# Substitutions in a minibinder against a Vibrionales DUF2799 protein

## The starting design and its binding site

The starting design is an 82-residue helical minibinder that lies against a mostly helical surface of its target, a DUF2799 domain-containing protein from Vibrionales. All structures and outcomes described here are computed predictions, and none has been tested experimentally.

Target sequence: MKKISYLTVFLLLGCSSVPQTAEEYWFGQGERFGSRGHNIETDALAKMKEKVPFNEAAYLDGYNKGISEYCDPFQAFEKGIRGVRYTGQCDEQKEVVMIKAEWQRGWDAFIGYDFGYK

Starting binder sequence: SELDRAYAELAEALRGERDLDFVRELSDAMLSLLLRGTPEDVAALRRVLERYGPRMSPERAAELRRYAERLIEAVRRARAAQ

Predicted complex (target, then binder):
């Protein structure tokens, strides 16, 4: 009986109101990294893997969801004009042609590019 | 695809354009037309070109209108094939 009470109190004291599985944790981290356009491979994962057993499938599923949100064609121009460098982070998206075109036009404005009269 | 080519051609013709209001309005209209393709999206694209046409040479305005009409036609053909 005391063991059950300690487990309940431990959960309430040390964590969010709902315990996370490794699957939920890694999906959430994937989504966070993808939605920010971070590289799918990053040194930050090494420290996280020391604390939570790595679930690669959940991480990749979350990342794919987040990166699809990040790679919004309607936001690509604003990313370019704000000086965010396109490094291929949206190359796998079906809208890649539109995304790259819009990002490039924004980037041209950021660097003050002038193609001359056309 | 034909849609991708038509989009890319108009986008390339706009590279270096310095009128940021024009670029933003045209970008939104081009994306909406390609991704949604409604009669309202066609009208919106044409309205942007009409609004900004006086700010450029007649030759430039005509050039951009030709590219835009190619995009409109490509969208129309793609929808008719579905």
């Amino acid at each position: 009986m005391k063991k059950i009470s300690y487990l309940t109190v431990f959960l309430l004291l040390g964590c969010s109101s709902v315990p996370q599985t490794a699957e939920e944790y890694w999906f959430g981290q994937g989504e966070r990294f993808g939605s920010r356009g971070h590289n799918i491979e990053t040194d930050a994962l090494a420290k996280m893997k020391e604390k939570v057993p790595f679930n690669e499938a959940a991480y990749l599923d979350g990342y794919n969801k987040g990166i699809s949100e990040y790679c919004d064609p309607f936001q690509a121009f604003e990313k370019g004009i704000r000086g965010v460098r396109y490094t291929g982070q949206c190359d796998e998206q079906k809208e890649v042609v539109m995304i790259k075109a819009e990002w490039q036009r924004g980037w041209d404005a950021f660097i003050g590019y002038d193609f001359g009269y056309k | 695809s034909e849609l991708d080519r038509a989009y890319a051609e108009l986008a390339e013709a706009l590279r270096g354009e310095r009128d940021l209001d024009f670029v933003r309005e045209l970008s939104d209209a081009m994306l909406s037309l390609l991704l949604r393709g409604t009669p309202e999206d066609v009208a919106a694209l044409r309205r942007v070109l009409e609004r900004y046409g006086p700010r450029m040479s007649p030759e430039r305005a005509a050039e951009l209108r030709r590219y835009a009409e190619r995009l409109i036609e490509a969208v129309r053909r793609a929808r008719a094939a579905q």

On the binder's first helix, D4 rests against target V97 and L14 against target R105, while Y7 touches target M98 and hydrogen bonds to target E102. In the following loop, binder R15 forms a salt bridge with target D108.

The binder's second helix covers a hydrophobic stretch of the target made of P73, F74, F77, I81 and M98. It also supplies polar contacts: binder R24 pairs with target E78, and binder S27 hydrogen bonds to target E102 and R105. Each round makes one substitution in the binder and compares the variant with the baseline, the best design up to that point.

## The surface around target F77 and D108

Round 1 changes R to W at position 24, where the second-helix arginine lies against target F77 and forms a salt bridge with target E78. The modelled interface deteriorates, and the starting design remains the baseline. The variant cannot be placed reliably on the target, but tryptophan has no charge to pair with E78, which is a likely cause.

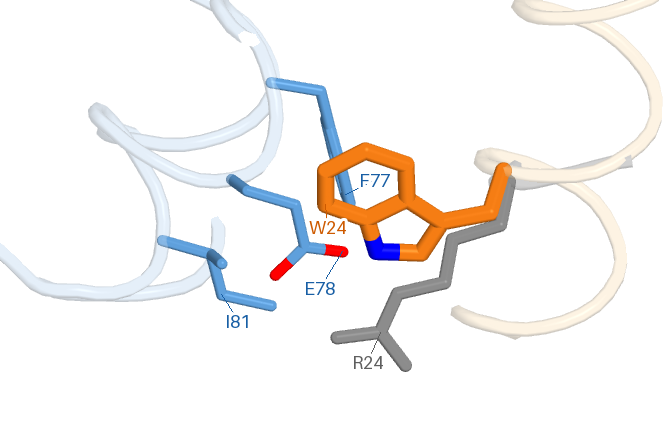
R to W at position 24, laid onto the earlier design's pose, with the old side chain in gray, the new one in orange and target F77, E78 and I81 in blue. Each close-up shows one of several predicted models, with close polar atoms joined by dashes; the text follows the consensus of the predictions, so the two can differ.

Round 2 tests V to R at position 23, replacing a valine that also touches target F77. The substitution is predicted to be severely damaging and is dropped. No dependable binding arrangement emerges. A long, positively charged side chain may be hard to accommodate so near target R105.

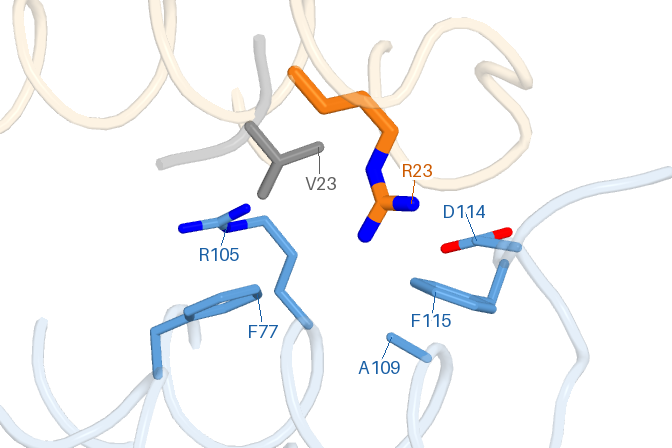
V to R at position 23, with target F77, R105, A109, D114 and F115.

In round 3, R to A at position 15 replaces the loop residue that contacts target Q104 and F115 and pairs with target D108. The modelled interface deteriorates sharply, so the arginine stays. The variant's placement is uncertain, but alanine can supply neither the charge nor the reach of arginine, and either loss could matter.

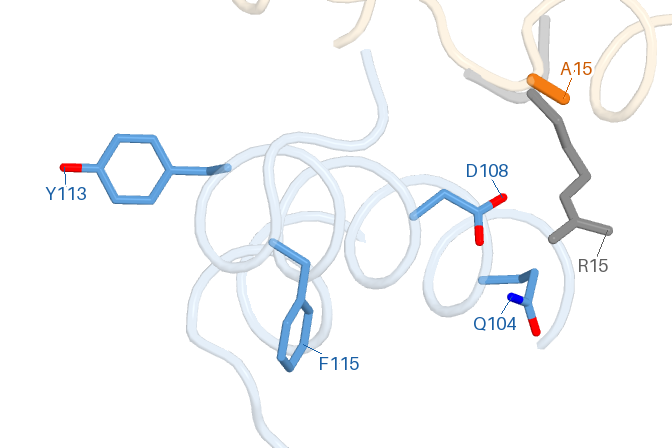
R to A at position 15, with target Q104, D108, Y113 and F115.

## The patch at target F74 and M98

Round 4 changes L to I at position 31, on the second helix, where leucine meets target P73, F74, M98 and E102. The modelled interface improves greatly, and the variant becomes the baseline. Isoleucine touches the same target residues, so the contacts alone do not explain the gain. Branching closer to the backbone may fit the shape of this patch better.

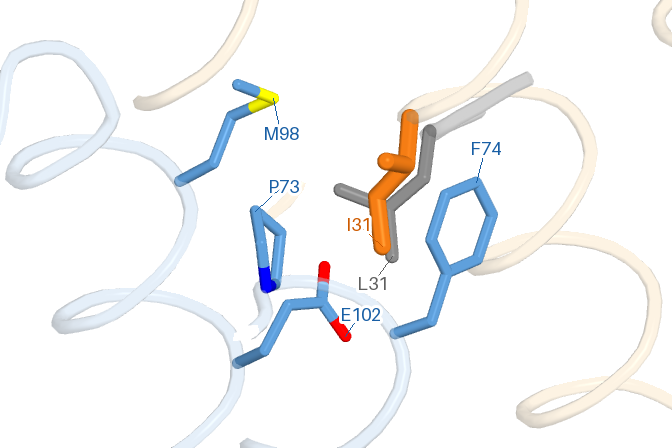
L to I at position 31, with target P73, F74, M98 and E102.

One helical turn along, round 5 makes the substitution L to V at position 34, whose leucine rests on target M98. This is predicted to be advantageous, and V34 joins I31 in the baseline. Valine still reaches M98, which suggests that a compact hydrophobic side chain is enough here and may be easier to accommodate.

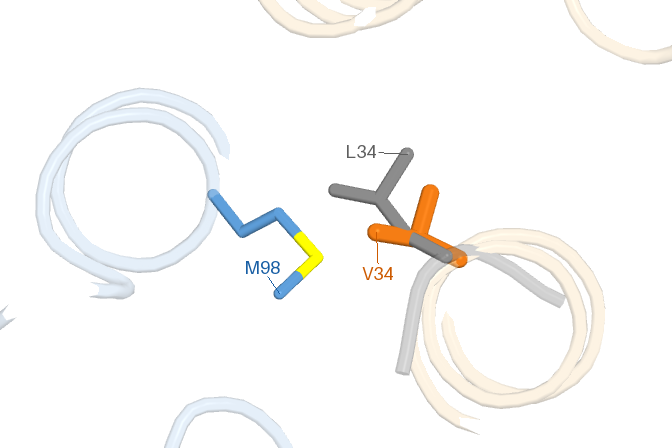
L to V at position 34, with target M98.

Round 6 tries S to V at position 32, a second-helix serine that only grazes target F74. The modelled interface deteriorates, and serine is retained. Valine makes fuller contact with F74, but binder L20, at the other end of the helix, loses target I81. The local gain may come at the cost of how the whole helix sits.

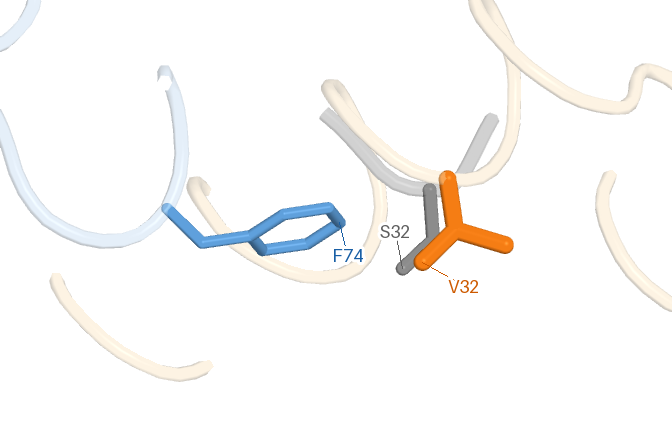
S to V at position 32, with target F74.

## The second helix along target F77, E78 and I81

Round 7 changes R to D at position 24, replacing the arginine that engages target F77 and E78. The substitution is predicted to be highly damaging and is not kept. Aspartate gives up both contacts and forms a salt bridge with target R105 instead. Binder Y7 also loses its hydrogen bond to target E102, and binder L14 and L20 lose contact with target R105 and I81, respectively. The negative charge probably repels E78 and disturbs the arrangement around R105.

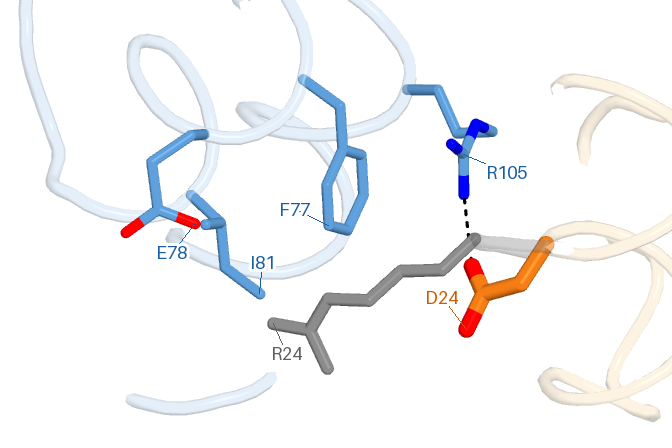
R to D at position 24, with target F77, E78, I81 and R105.

Round 8 repeats R to W at position 24, now in the binder carrying I31 and V34, where the arginine still contacts target F77 and E78. The modelled interface again deteriorates, leaving the baseline unchanged. Tryptophan lies against F77 but lacks the salt bridge. Together, the variants at this position suggest that covering F77 is insufficient without a positive charge for E78.

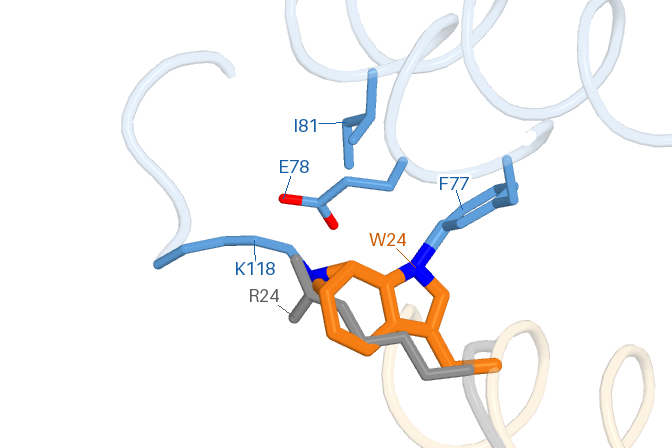
R to W at position 24, with target F77, E78, I81 and K118.

In round 9, L to V at position 20 shortens the second-helix side chain that touches target I81. The change is predicted to be damaging, and leucine stays. Valine no longer rests on I81 and merely brushes target F77, so it is probably too short to make useful contact from here.

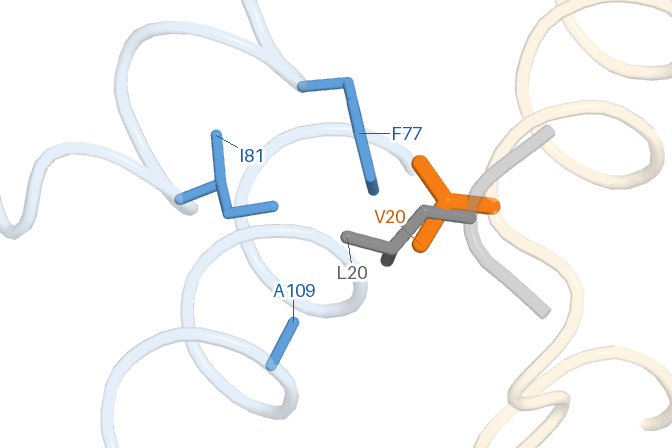
L to V at position 20, with target F77, I81 and A109.

Round 10 changes V to Q at position 23, where valine sits against target F77. The modelled interface improves, and Q23 is carried forward with I31 and V34. Glutamine keeps the F77 contact and adds hydrogen bonding to target R105, involving both side chain and backbone. Binder Y7 also gains packing against target E102, while binder S27 loses its hydrogen bond to R105 and binder L20 leaves target I81. A neutral polar side chain appears to suit this site between an aromatic ring and an arginine, enough to outweigh those losses.

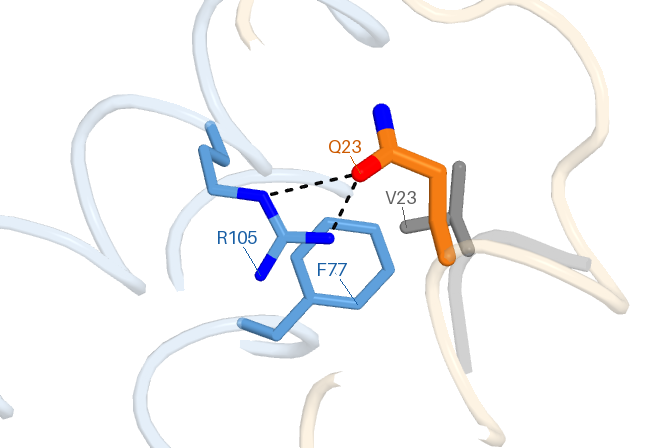
V to Q at position 23, with target F77 and R105.

## The loop, the rim and the surroundings of target R105

Round 11 tests R to P at position 18, a loop residue with no persistent target contact. The substitution is predicted to be tolerated, with no advantage that would change the baseline. Proline makes no lasting contact either. Binder A13 and R15 gain backbone hydrogen bonds to target Y117, perhaps through an altered loop shape, but these bring no net benefit.

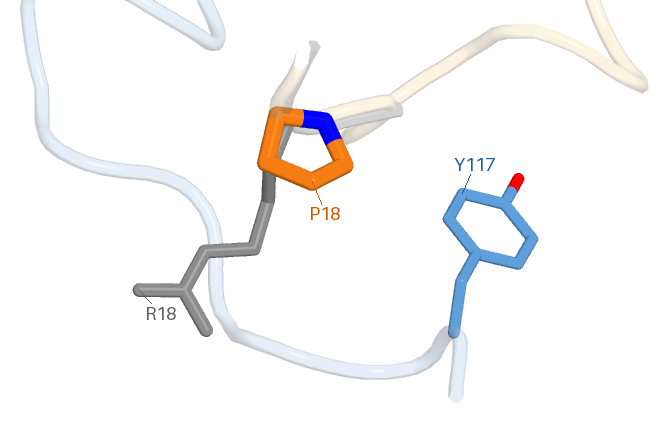
R to P at position 18, with target Y117.

Round 12 changes S to Y at position 32, where serine lies at the fringe of target F74. The modelled interface holds about level, and serine is kept. Tyrosine packs against F74, as valine did on an earlier baseline, so added contact with that ring pays off in neither case. Valine's poorer result could reflect its branched shape or the different background.

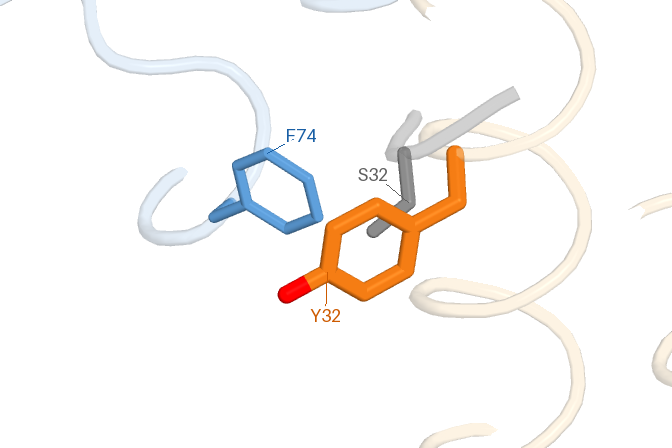
S to Y at position 32, with target F74.

In round 13, A to S at position 11 adds a hydroxyl to a first-helix residue that lightly touches target A101, E102 and R105. This is predicted to be tolerated and is not adopted. Binder S11 and S27 both hydrogen bond to R105, binder R15 packs against it, and binder I31 picks up contact with E102. However, binder Q23 loses its backbone hydrogen bond to R105, and binder Y7 its packing against E102. The gains and losses appear to cancel.

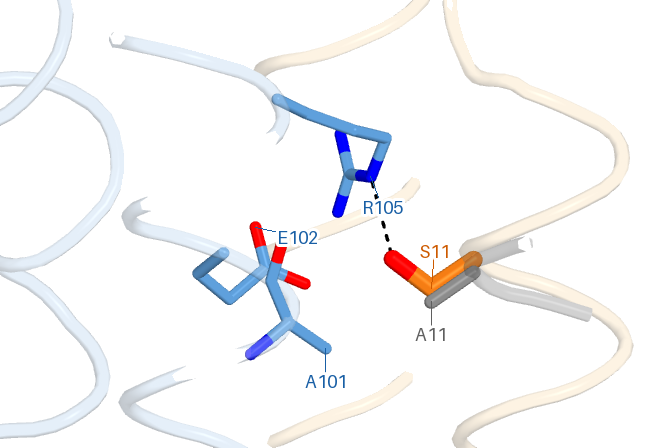
A to S at position 11, with target A101, E102 and R105.

Round 14 tries Q to H at position 23, replacing the glutamine that touches target F77 and hydrogen bonds to target R105. The modelled interface neither improves nor deteriorates appreciably, so glutamine remains. Histidine preserves these interactions and also packs against R105. It seems able to fill the same role as a medium-sized polar side chain.

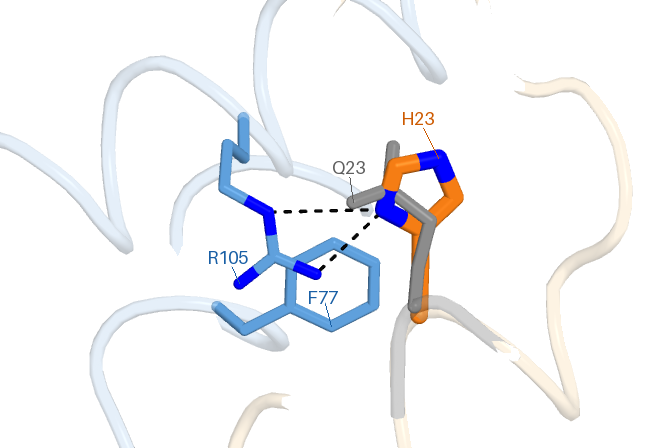
Q to H at position 23, with target F77 and R105.

Round 15 changes L to W at position 14, where the first-helix leucine lies against target R105. The modelled interface deteriorates markedly, and the variant is set aside. Tryptophan still touches R105, but the binder shifts on the target, and binder Q23 loses its backbone hydrogen bond to that arginine. The large ring probably cannot fit without displacing the binder.

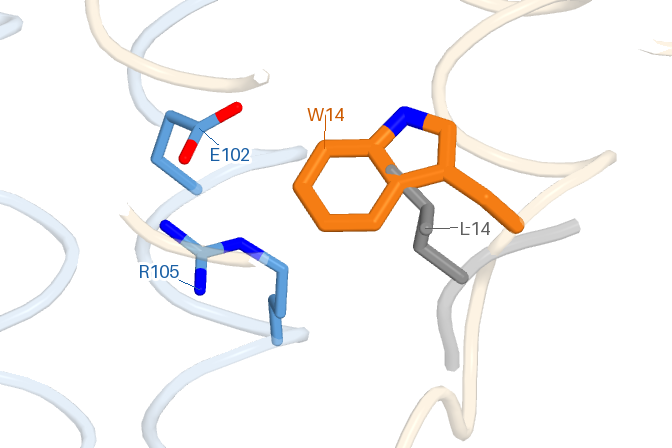
L to W at position 14, with target E102 and R105.

Round 16 returns to the loop with R to V at position 18, where arginine has no stable partner on the target. The change is predicted to be tolerated, and the baseline stands. Valine finds no partner either. Taken with the proline result, this suggests that the side chain here matters little to the interface.

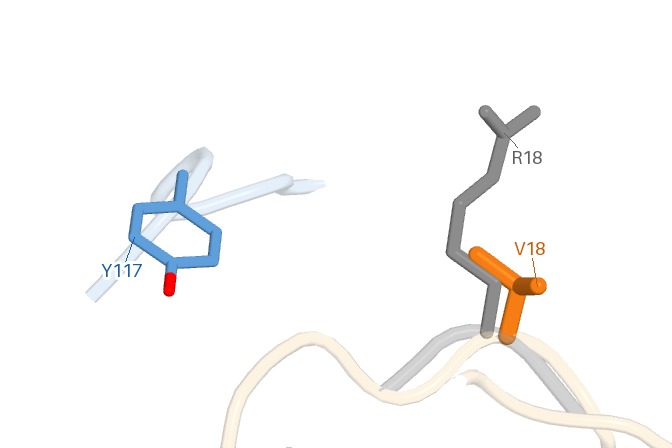
R to V at position 18, with target Y117.

In round 17, Q to W at position 23 replaces the residue that links target F77 and R105. The substitution is predicted to be severely damaging and is dropped. Tryptophan contacts target F77, R105 and A109 and keeps the backbone hydrogen bond, but loses the side-chain one. Binder R24 loses both F77 and its salt bridge with target E78, and binder Y7 no longer packs against target E102. The bulky ring likely crowds out its neighbour R24.

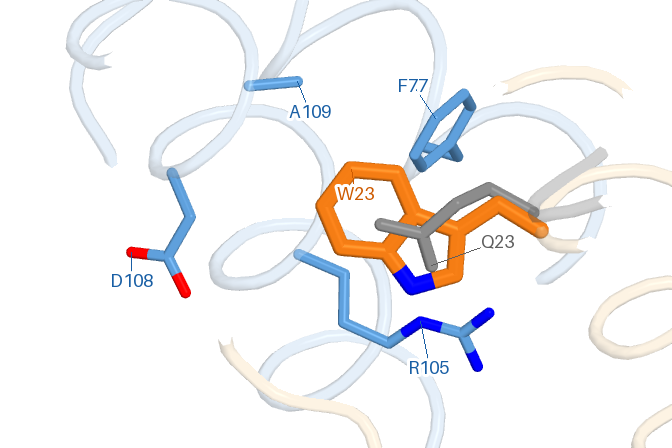
Q to W at position 23, with target F77, R105, D108 and A109.

## The contact with target P73 and the binder's fourth helix

Round 18 changes I to V at position 31, where isoleucine in the current baseline rests on target P73 and F74. The modelled interface is about as good as before, and isoleucine is retained. Valine touches both residues as well as target M98, while binder S27 and S32 gain contact with target F77 and F74, respectively. Both isoleucine and valine branch at the beta carbon, which supports the idea that shape matters more than size here.

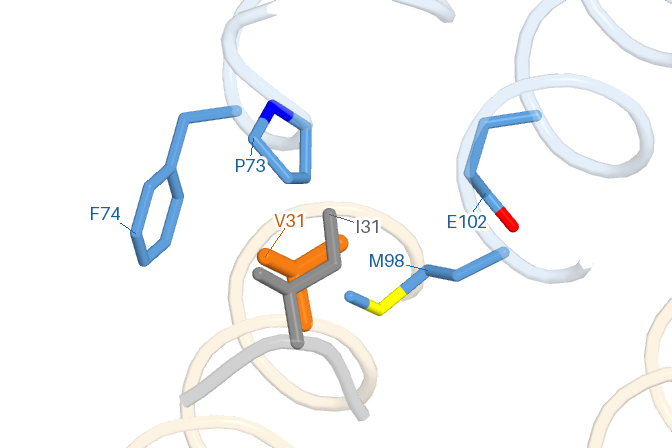
I to V at position 31, with target P73, F74, M98 and E102.

Round 19 tests E to A at position 73, on the binder's fourth helix, where glutamate makes no sustained target contact. The substitution is predicted to be tolerated but is not carried forward. Alanine also lies away from the target, which probably explains the lack of effect.

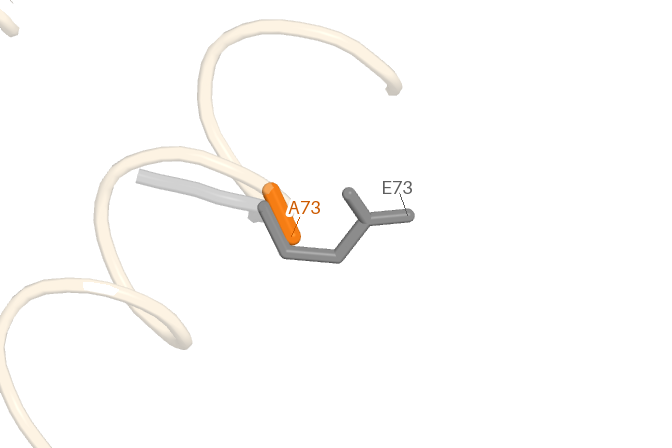
E to A at position 73, with no target residue close enough to be drawn.

## The interface as a whole

The best design overall carries L to I at position 31, L to V at position 34 and V to Q at position 23. Its interface is modelled with confidence and is predicted to be far better than that of the starting design.

Final binder sequence: SELDRAYAELAEALRGERDLDFQRELSDAMISLVLRGTPEDVAALRRVLERYGPRMSPERAAELRRYAERLIEAVRRARAAQ

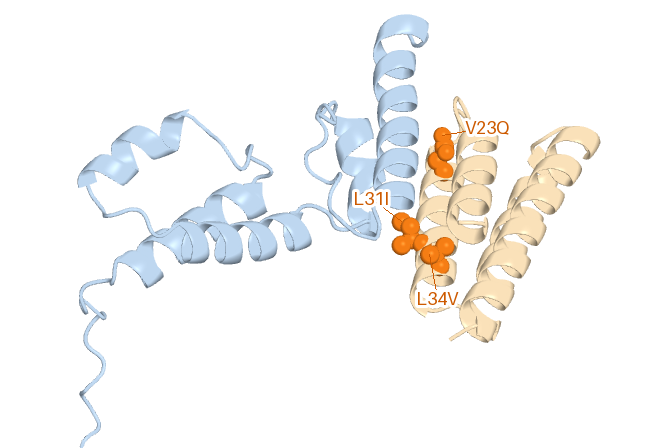
The final complex, with the target in pale blue, the binder in pale orange and the side chains that differ from the start as orange spheres.

Over target P73, F74 and M98, the predictions favor compact, branched hydrophobic side chains: isoleucine or valine at binder position 31 and valine at 34. Between target F77 and R105, they favor a medium-sized hydrogen-bonding residue, glutamine or histidine, at binder position 23. Arginine is preferred at binder positions 15 and 24, opposite target D108 and E78, and leucine fares better than the alternatives tried at 14 and 20, although L20 no longer rests on target I81 in the final design. Binder D4, Y7, S27 and L35 also form part of the interface but are not varied, while positions 18 and 73 accept the substitutions tested.

The predictions disfavor tryptophan at binder positions 14, 23 and 24, arginine at 23, valine at 20 and 32, and loss of the positive charge at 15 or 24. Extra contact alone is a poor guide on this target: the favored side chains fit their sites while leaving the salt bridges to target E78 and D108 intact.